Interviewer: The target is type-1 glutamine synthetase 1 (glnA1) from Dictyostelium discoideum: PRNSLQRAIDRLKNKFGISLKGSFEEEFYLIKKGDNNNSSVASLLNSIEKLDHGTFANYHSLDCYGDILEKITNALEEQGLPIEQLLSESGSGQFEITIDYTDIMEACDRHIIVRQTINSIASYNGYIATFIPKPFDGLVGSGCHAHLSLWDTNDSNLTPDANGECGLSLVNQFFIGGLLKHSKSLTALFNTTPNSYKRLKPFYWSGCNVSWGLDNKESFIRIPSSPFSATDGCSNFEIKTIDHTSNPYLAMAGIIHAGFDGIENSIAPPPPTSLFDQSVLNNQLIPSNFEDAIQSLKENHYLCENIGNDISNAFIHVKLAENKILKELSDDDQILKLLELF

The starting nanobody, numbered sequentially, is: QLQLVESGGGLVQAGGSLRLSCTASGFTYTMGWFRQGPGKEREFVASISRSGGSTYYADSVKGRFTISRDNAKNTLYLQMNSLKSEDTAVYYCAASIVYYGRHLWSEGDYDYWGKGTRVTVSS

Structure prediction before any mutation:
């Protein structure tokens, strides 16, 4: 899979002189281990220190978890990972960490290290860290959002254009057009378990609408604004649906090949949508389950061939078998099984 | 809700010294001092990371002011030496509850603020 990403990177650079930079927003829960177990989902939920939902940076969550969060940040900094920020998210015991953006291969490598470090520090200190997309029905899900930007061979950011739609350059709009064209197939690479689809619902800010827009949290592609967007354009775009069940190398290889298709064929995205646009309710959605997503990928010979037919076939076979096993379990037993993996 | 309470302000002669304190009601990441002189906008003075190992100072106070903190007491300090009349201001304690991997020098970087303590430097 890492070699498949390298071929995708080389393809984009060789044909268009474009490189991809990015970072991941890593959302996770911290669950304090109890004396009497982690044997049921109810016991896991009871172990979470509950706080009222509020703005990100909720102080009660920080005050309760400050010591473990400090150990996590210290460990990441000691490993040379430049943390951009760590904050409390909407769910009780939920946090988000973002590492500074970099070349996309390194961003994927950093993603692996961040997850391993958080898991190790949590476990050593009497916690379970979980990246499961929807571990608790009553709490918000956990995503792994990717922030991406396109750069030229002179290390200049090609993504912003203050005069372009949503503050984006035309080449970046074509990249997004390709992403939206392939969004249903990409979902199979991004969201690889039945649990993933419990998070991917309208109005959950998961990005399940096949659309894009400025600050639109319901869109597959969100364009974040900044105070400088009116003068400088928007510096990056965000893919909202990715979760931690994805292999980051395969997911990103798929993204690059989809965006390549958009640029090569000048595929304009549809008009952008806003969060407050009533037409969002009627937008096309990504697949609502893994079987439909994987079928879309199987039929997408362009993505499968460019990722590598052997790699794509192995991915499809393994994930279908894994999903079959998981679907035989109760919802609670699925969570307990996934806790071993994510 | 995190509360920040400054103390230690007062009247001091030029060339003198003064120590400000700020007690936080709970856990904080970066803490800092800002000040607002008569008729001026509030400006950054100094910041310190939670560990105390990373400090950052405005040019106008480098070498004269020292920021420190005692996490066991949830207290931030500003030691002000060689005071000048232009140091006259209301001094504000600020704290971030988001971890950032950079120095925090802008008002927008901080989530909670104290009510301030007045320092007057007479000639």

Designer: All structures and binding outcomes here are computed estimates, not measurements.

Interviewer: The first design is V98T+R102S+D109A. Of these binder residues, only V98 steadily touches the target, at L87. Is predicted binding stronger?

Designer: No, probably weaker, so the start remains the parent. T98 still meets L87, but the binder shifts, and no single replacement can be blamed.

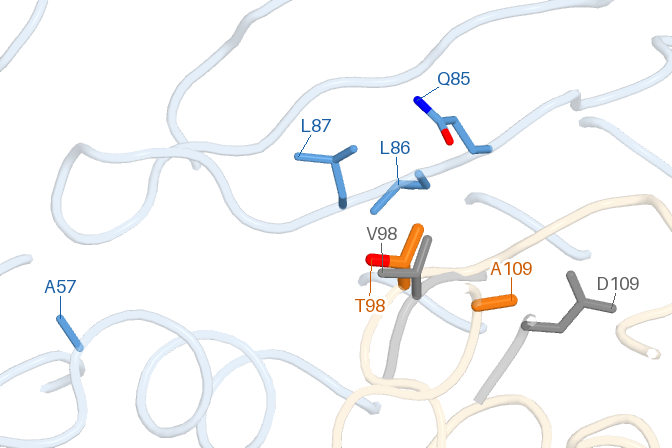
V98T+D109A, with old side chains gray, new ones orange, and target A57, Q85, L86 and L87 blue. Throughout, dashed lines are the polar contacts of just the one model drawn; the text follows the consensus of the predictions, so the two can differ.

Interviewer: Binder Y99 rests against target T73 and I83, hydrogen-bonds to E77 and pairs backbones with L86. Is Y99T modelled as stronger or weaker?

Designer: Neither; it's about equivalent, and the parent stays. In a different pose, T99 pairs backbones with target L86 and S88, perhaps offsetting the lost ring.

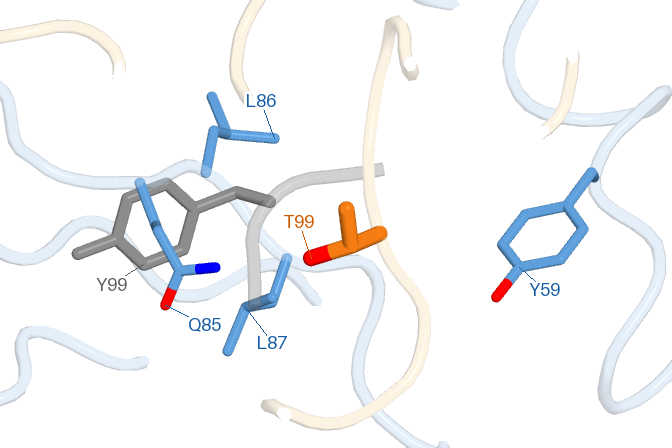
Y99T, with the old binder overlaid on the new pose, near target Y59, Q85, L86 and L87.

Interviewer: Binder G101 makes backbone hydrogen bonds with target I83 and E84. Would G101S be expected to hold more firmly?

Designer: Yes, and it becomes the parent. Serine loses the E84 bond but hydrogen-bonds to target E77 and the I83 backbone, and nestles against P82 and I83. Its hydroxyl plausibly helps anchor the loop.

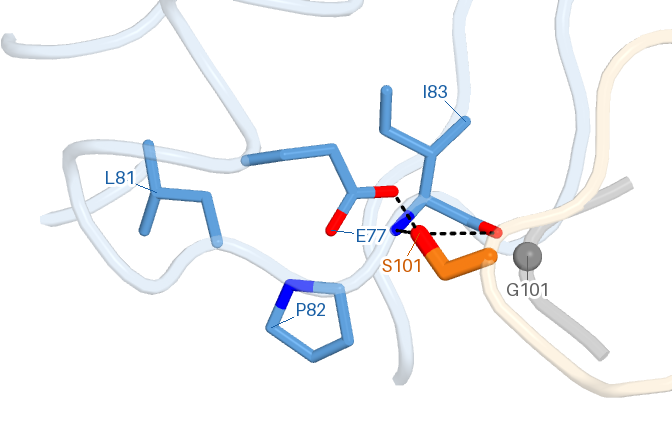
G101S beside target E77, L81, P82 and I83.

Interviewer: Y29F+S101G+R102S removes that serine and alters binder Y29, which touches target L62, and R102, which has no steady partner. Stronger or weaker in prediction?

Designer: Far weaker, with no reliable placement, so the parent stays. Losing serine's bonds may contribute, but the replacements' effects can't be separated.

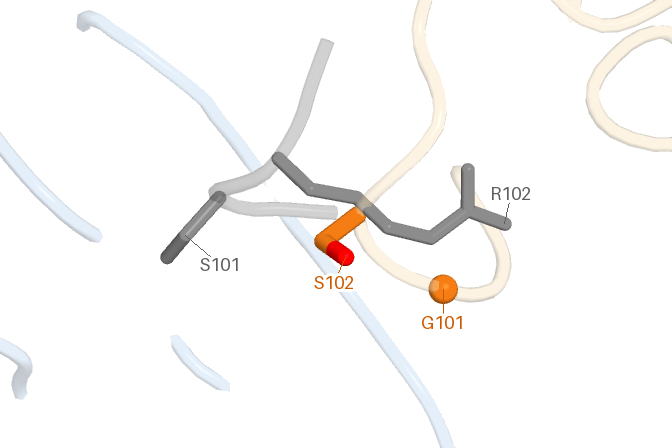
S101G+R102S, with the old binder overlaid on the new pose.

Interviewer: Y29L+R50Y+Y100F changes the binder's contact with target L62, its salt bridge to E70 and its packing against Q85, respectively. Is predicted binding stronger?

Designer: No, far weaker, and it is dropped. No convincing complex emerges. Removing the positive charge facing E70 could hurt, as could shrinking residue 29.

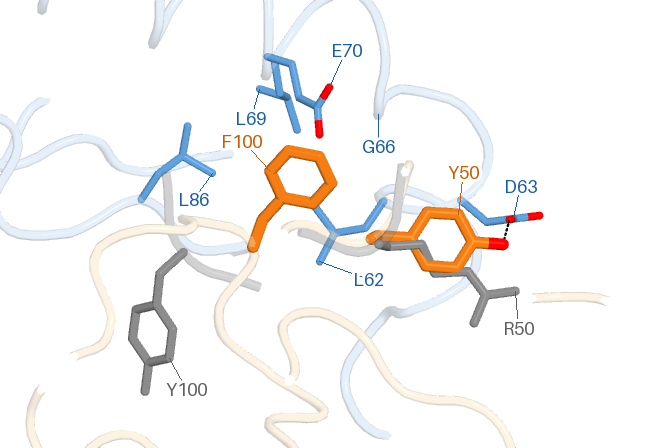
R50Y+Y100F, with the old binder overlaid on the new pose, near target L62, L69, E70 and L86.

Interviewer: Binder F27 lies against target L62 and G66, with backbone bonds to Y59 and D63. Y29 also touches L62, while S101 bonds to E77 and I83. Is F27Y+Y29W+S101G modelled as stronger or weaker than the parent?

Designer: Stronger, making it the new parent. W29 spans target L62, L69 and E70, while Y27 adds hydrogen bonds to E70 and the G66 backbone. G101 resumes its original pairing. Broader coverage of the target's helix may outweigh losing serine.

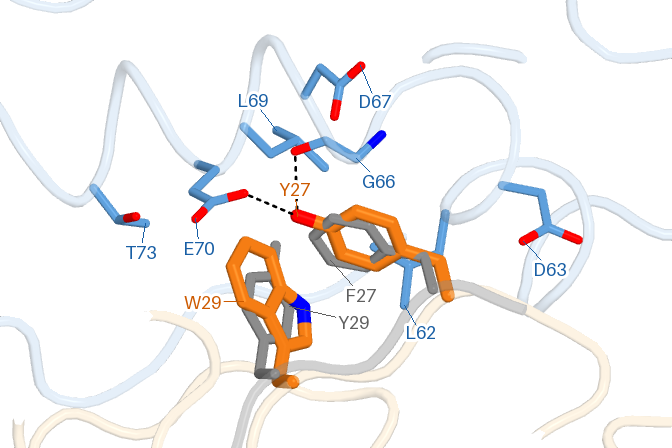
F27Y+Y29W against target L62, G66, L69 and E70.

Interviewer: Y27N+Y99W replaces that new tyrosine and the one touching target T73, E77, I83 and L86. Would the predicted hold be firmer?

Designer: No, far less firm, so the parent stays. The binder has no dependable pose. Asparagine may cover the helix poorly, or tryptophan may be too bulky.

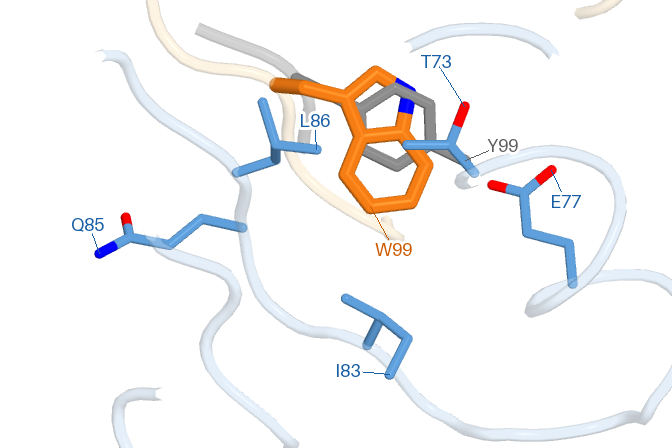
Y99W with target T73, E77, I83, Q85 and L86.

Interviewer: Y27F+I97V+Y99F removes both those tyrosines' hydroxyls and shortens binder I97, which touches target Y59 and L62. Is the prediction stronger or weaker?

Designer: Neither; about equal, leaving the parent unchanged. The hydroxyl bonds vanish, but both rings stay packed, and V97 meets target N58, Y59 and L62. The rings seem to matter more than their hydroxyls.

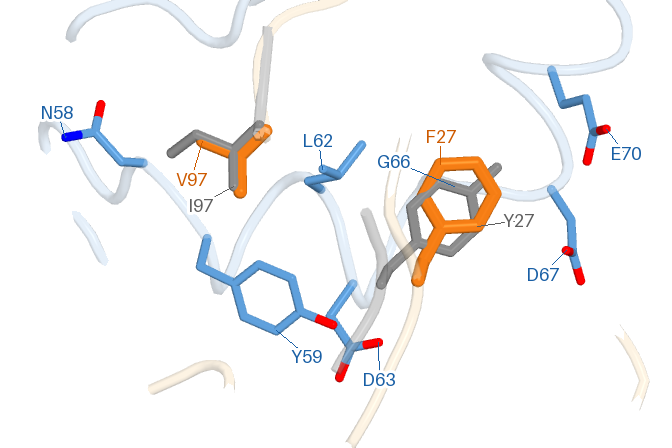
Y27F+I97V near target N58, Y59, L62, G66 and E70.

Interviewer: In Y27F+S54R+W105Y, binder Y27 gives up its bonds to target G66 and E70, while S54 and W105 have no steady contacts to lose. Is this a stronger predicted binder?

Designer: Yes, and it becomes the parent. F27 lies against target L62, G66 and E70, R54 forms a salt bridge with E77, and Y105 has no lasting contact. Charge pairing might help, but its contribution isn't isolated.

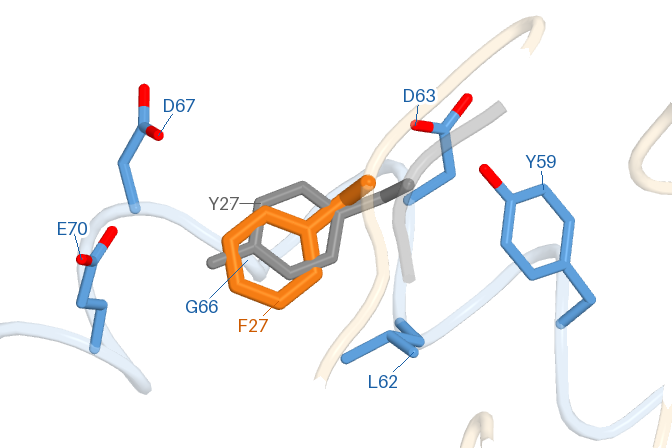
Y27F beside target Y59, L62, D63, G66 and E70.

Interviewer: R54Y+H103R replaces that bridging arginine and binder H103, which has no steady partner. Is expected binding stronger or weaker?

Designer: Neither; it's equivalent, and the parent stays. Neither new residue engages the target, so the bridge looks dispensable, unless the added charge at 103 compensates.

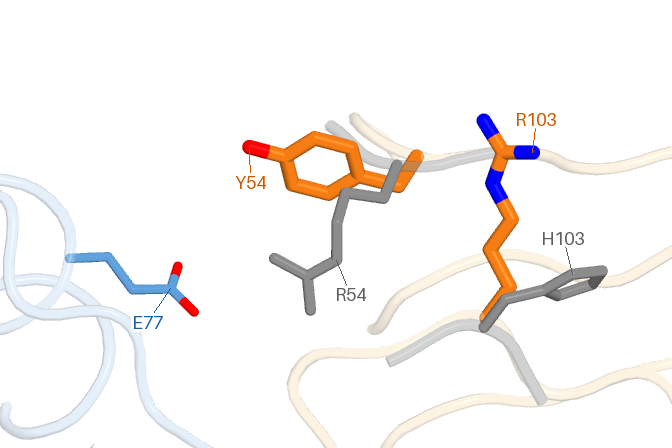
R54Y+H103R with target E77.

Interviewer: S49T+R54Y removes the same bridge and changes binder S49, which lacks steady target contact. Would the modelled grip tighten?

Designer: No, it's about as firm, so the parent remains. Neither T49 nor Y54 holds the target. With no charge added elsewhere, this further suggests the bridge is optional.

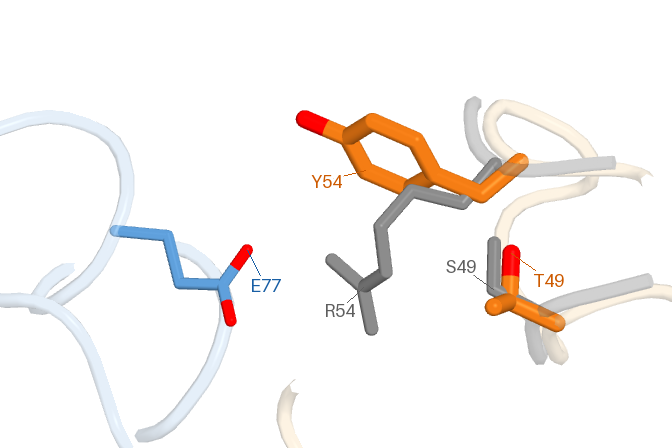
S49T+R54Y with target E77.

Interviewer: R54Y+Y105T pairs loss of the E77 bridge with a smaller residue at binder 105, outside the steady contacts. Stronger or weaker in prediction?

Designer: Slightly weaker, and it isn't kept. Neither new residue finds a partner, and binder I97 loses target N58. That contact also disappears in the previous two designs, so it doesn't explain the dip.

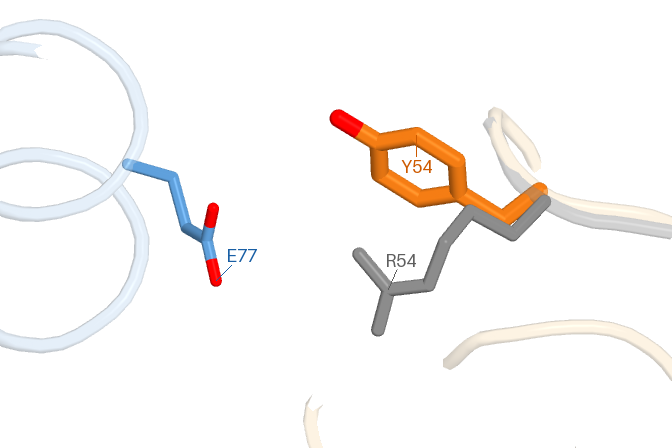
R54Y with target E77.

Interviewer: T30I+R54Y removes the bridge and alters binder T30, which has no steady contact. Is predicted binding stronger?

Designer: No, weaker, so the parent stands. Y54 only grazes target E77, and I30 makes no lasting contact. Since R54Y is tolerated elsewhere, suspicion falls on T30I, next to W29, though the contacts offer no clear mechanism.

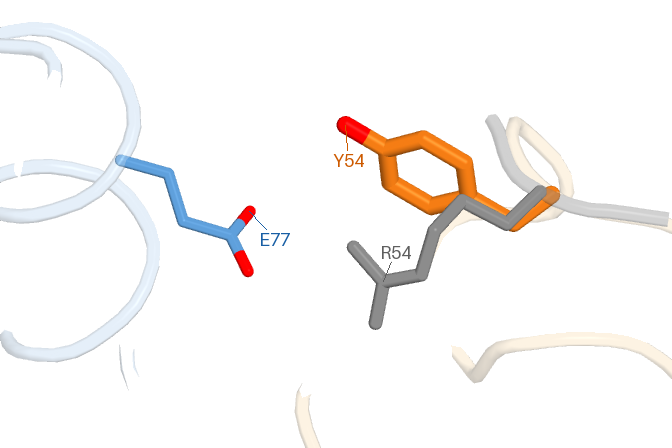
R54Y with target E77.

Interviewer: R54S+H103Y+Y105T changes three binder residues, of which only R54 engages the target, at E77. Is it modelled as stronger or weaker?

Designer: Neither; it's about equivalent, and the parent stays. None of the new residues makes steady contact, suggesting these positions are fairly permissive.

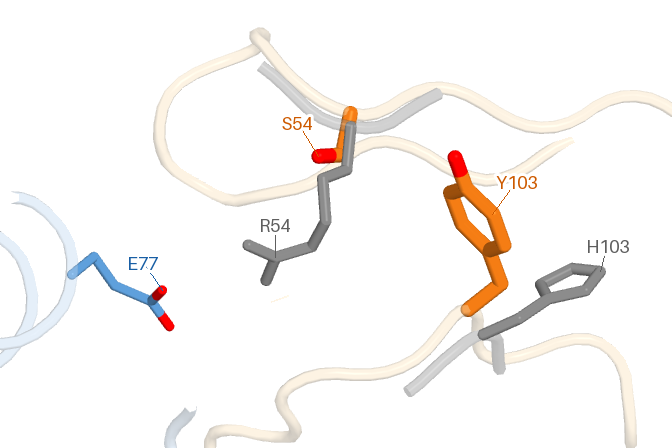
R54S+H103Y with target E77.

Interviewer: Which design comes out best overall?

Designer: The one carrying Y29W+S54R+W105Y relative to the start. It is predicted to bind far better, with a confidently modelled interface: QLQLVESGGGLVQAGGSLRLSCTASGFTWTMGWFRQGPGKEREFVASISRSGGRTYYADSVKGRFTISRDNAKNTLYLQMNSLKSEDTAVYYCAASIVYYGRHLYSEGDYDYWGKGTRVTVSS

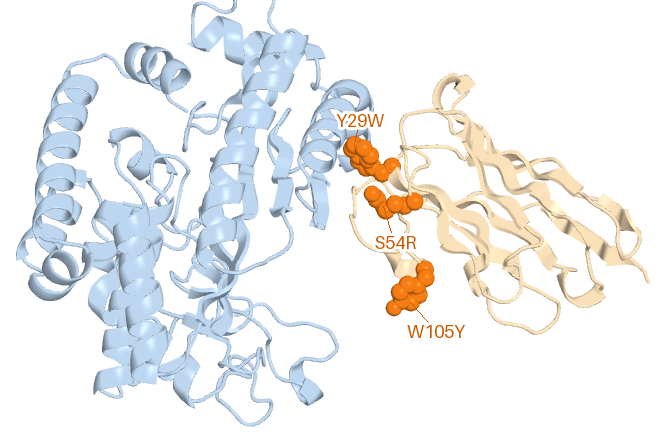
The final complex, with the target pale blue, the binder pale orange and side chains differing from the start as orange spheres.

Interviewer: What does this target want from a binder?

Designer: The predictions favor aromatic coverage of the helical surface around target L62, G66, L69 and E70, with phenylalanine or tyrosine at binder 27 and tryptophan at 29. Binder R50 supplies a positive charge opposite E70, and a branched hydrophobic residue at 97 meets Y59 and L62.

Alongside, binder residues 98 to 101 follow target I83 through L87, mostly a strand, combining packing with backbone hydrogen bonds. Tyrosine or phenylalanine fits at 99, while threonine is tolerated in another pose. Position 101 suits a small residue: the best design has glycine, though serine helps in the starting background. Arginine at 54 appears optional.

The predictions discourage combinations that strip the ring from 27 or 29, remove R50 or put tryptophan at 99. Designs containing T30I or R102S also tend to fare worse. Each warning comes from grouped replacements, so individual blame remains uncertain.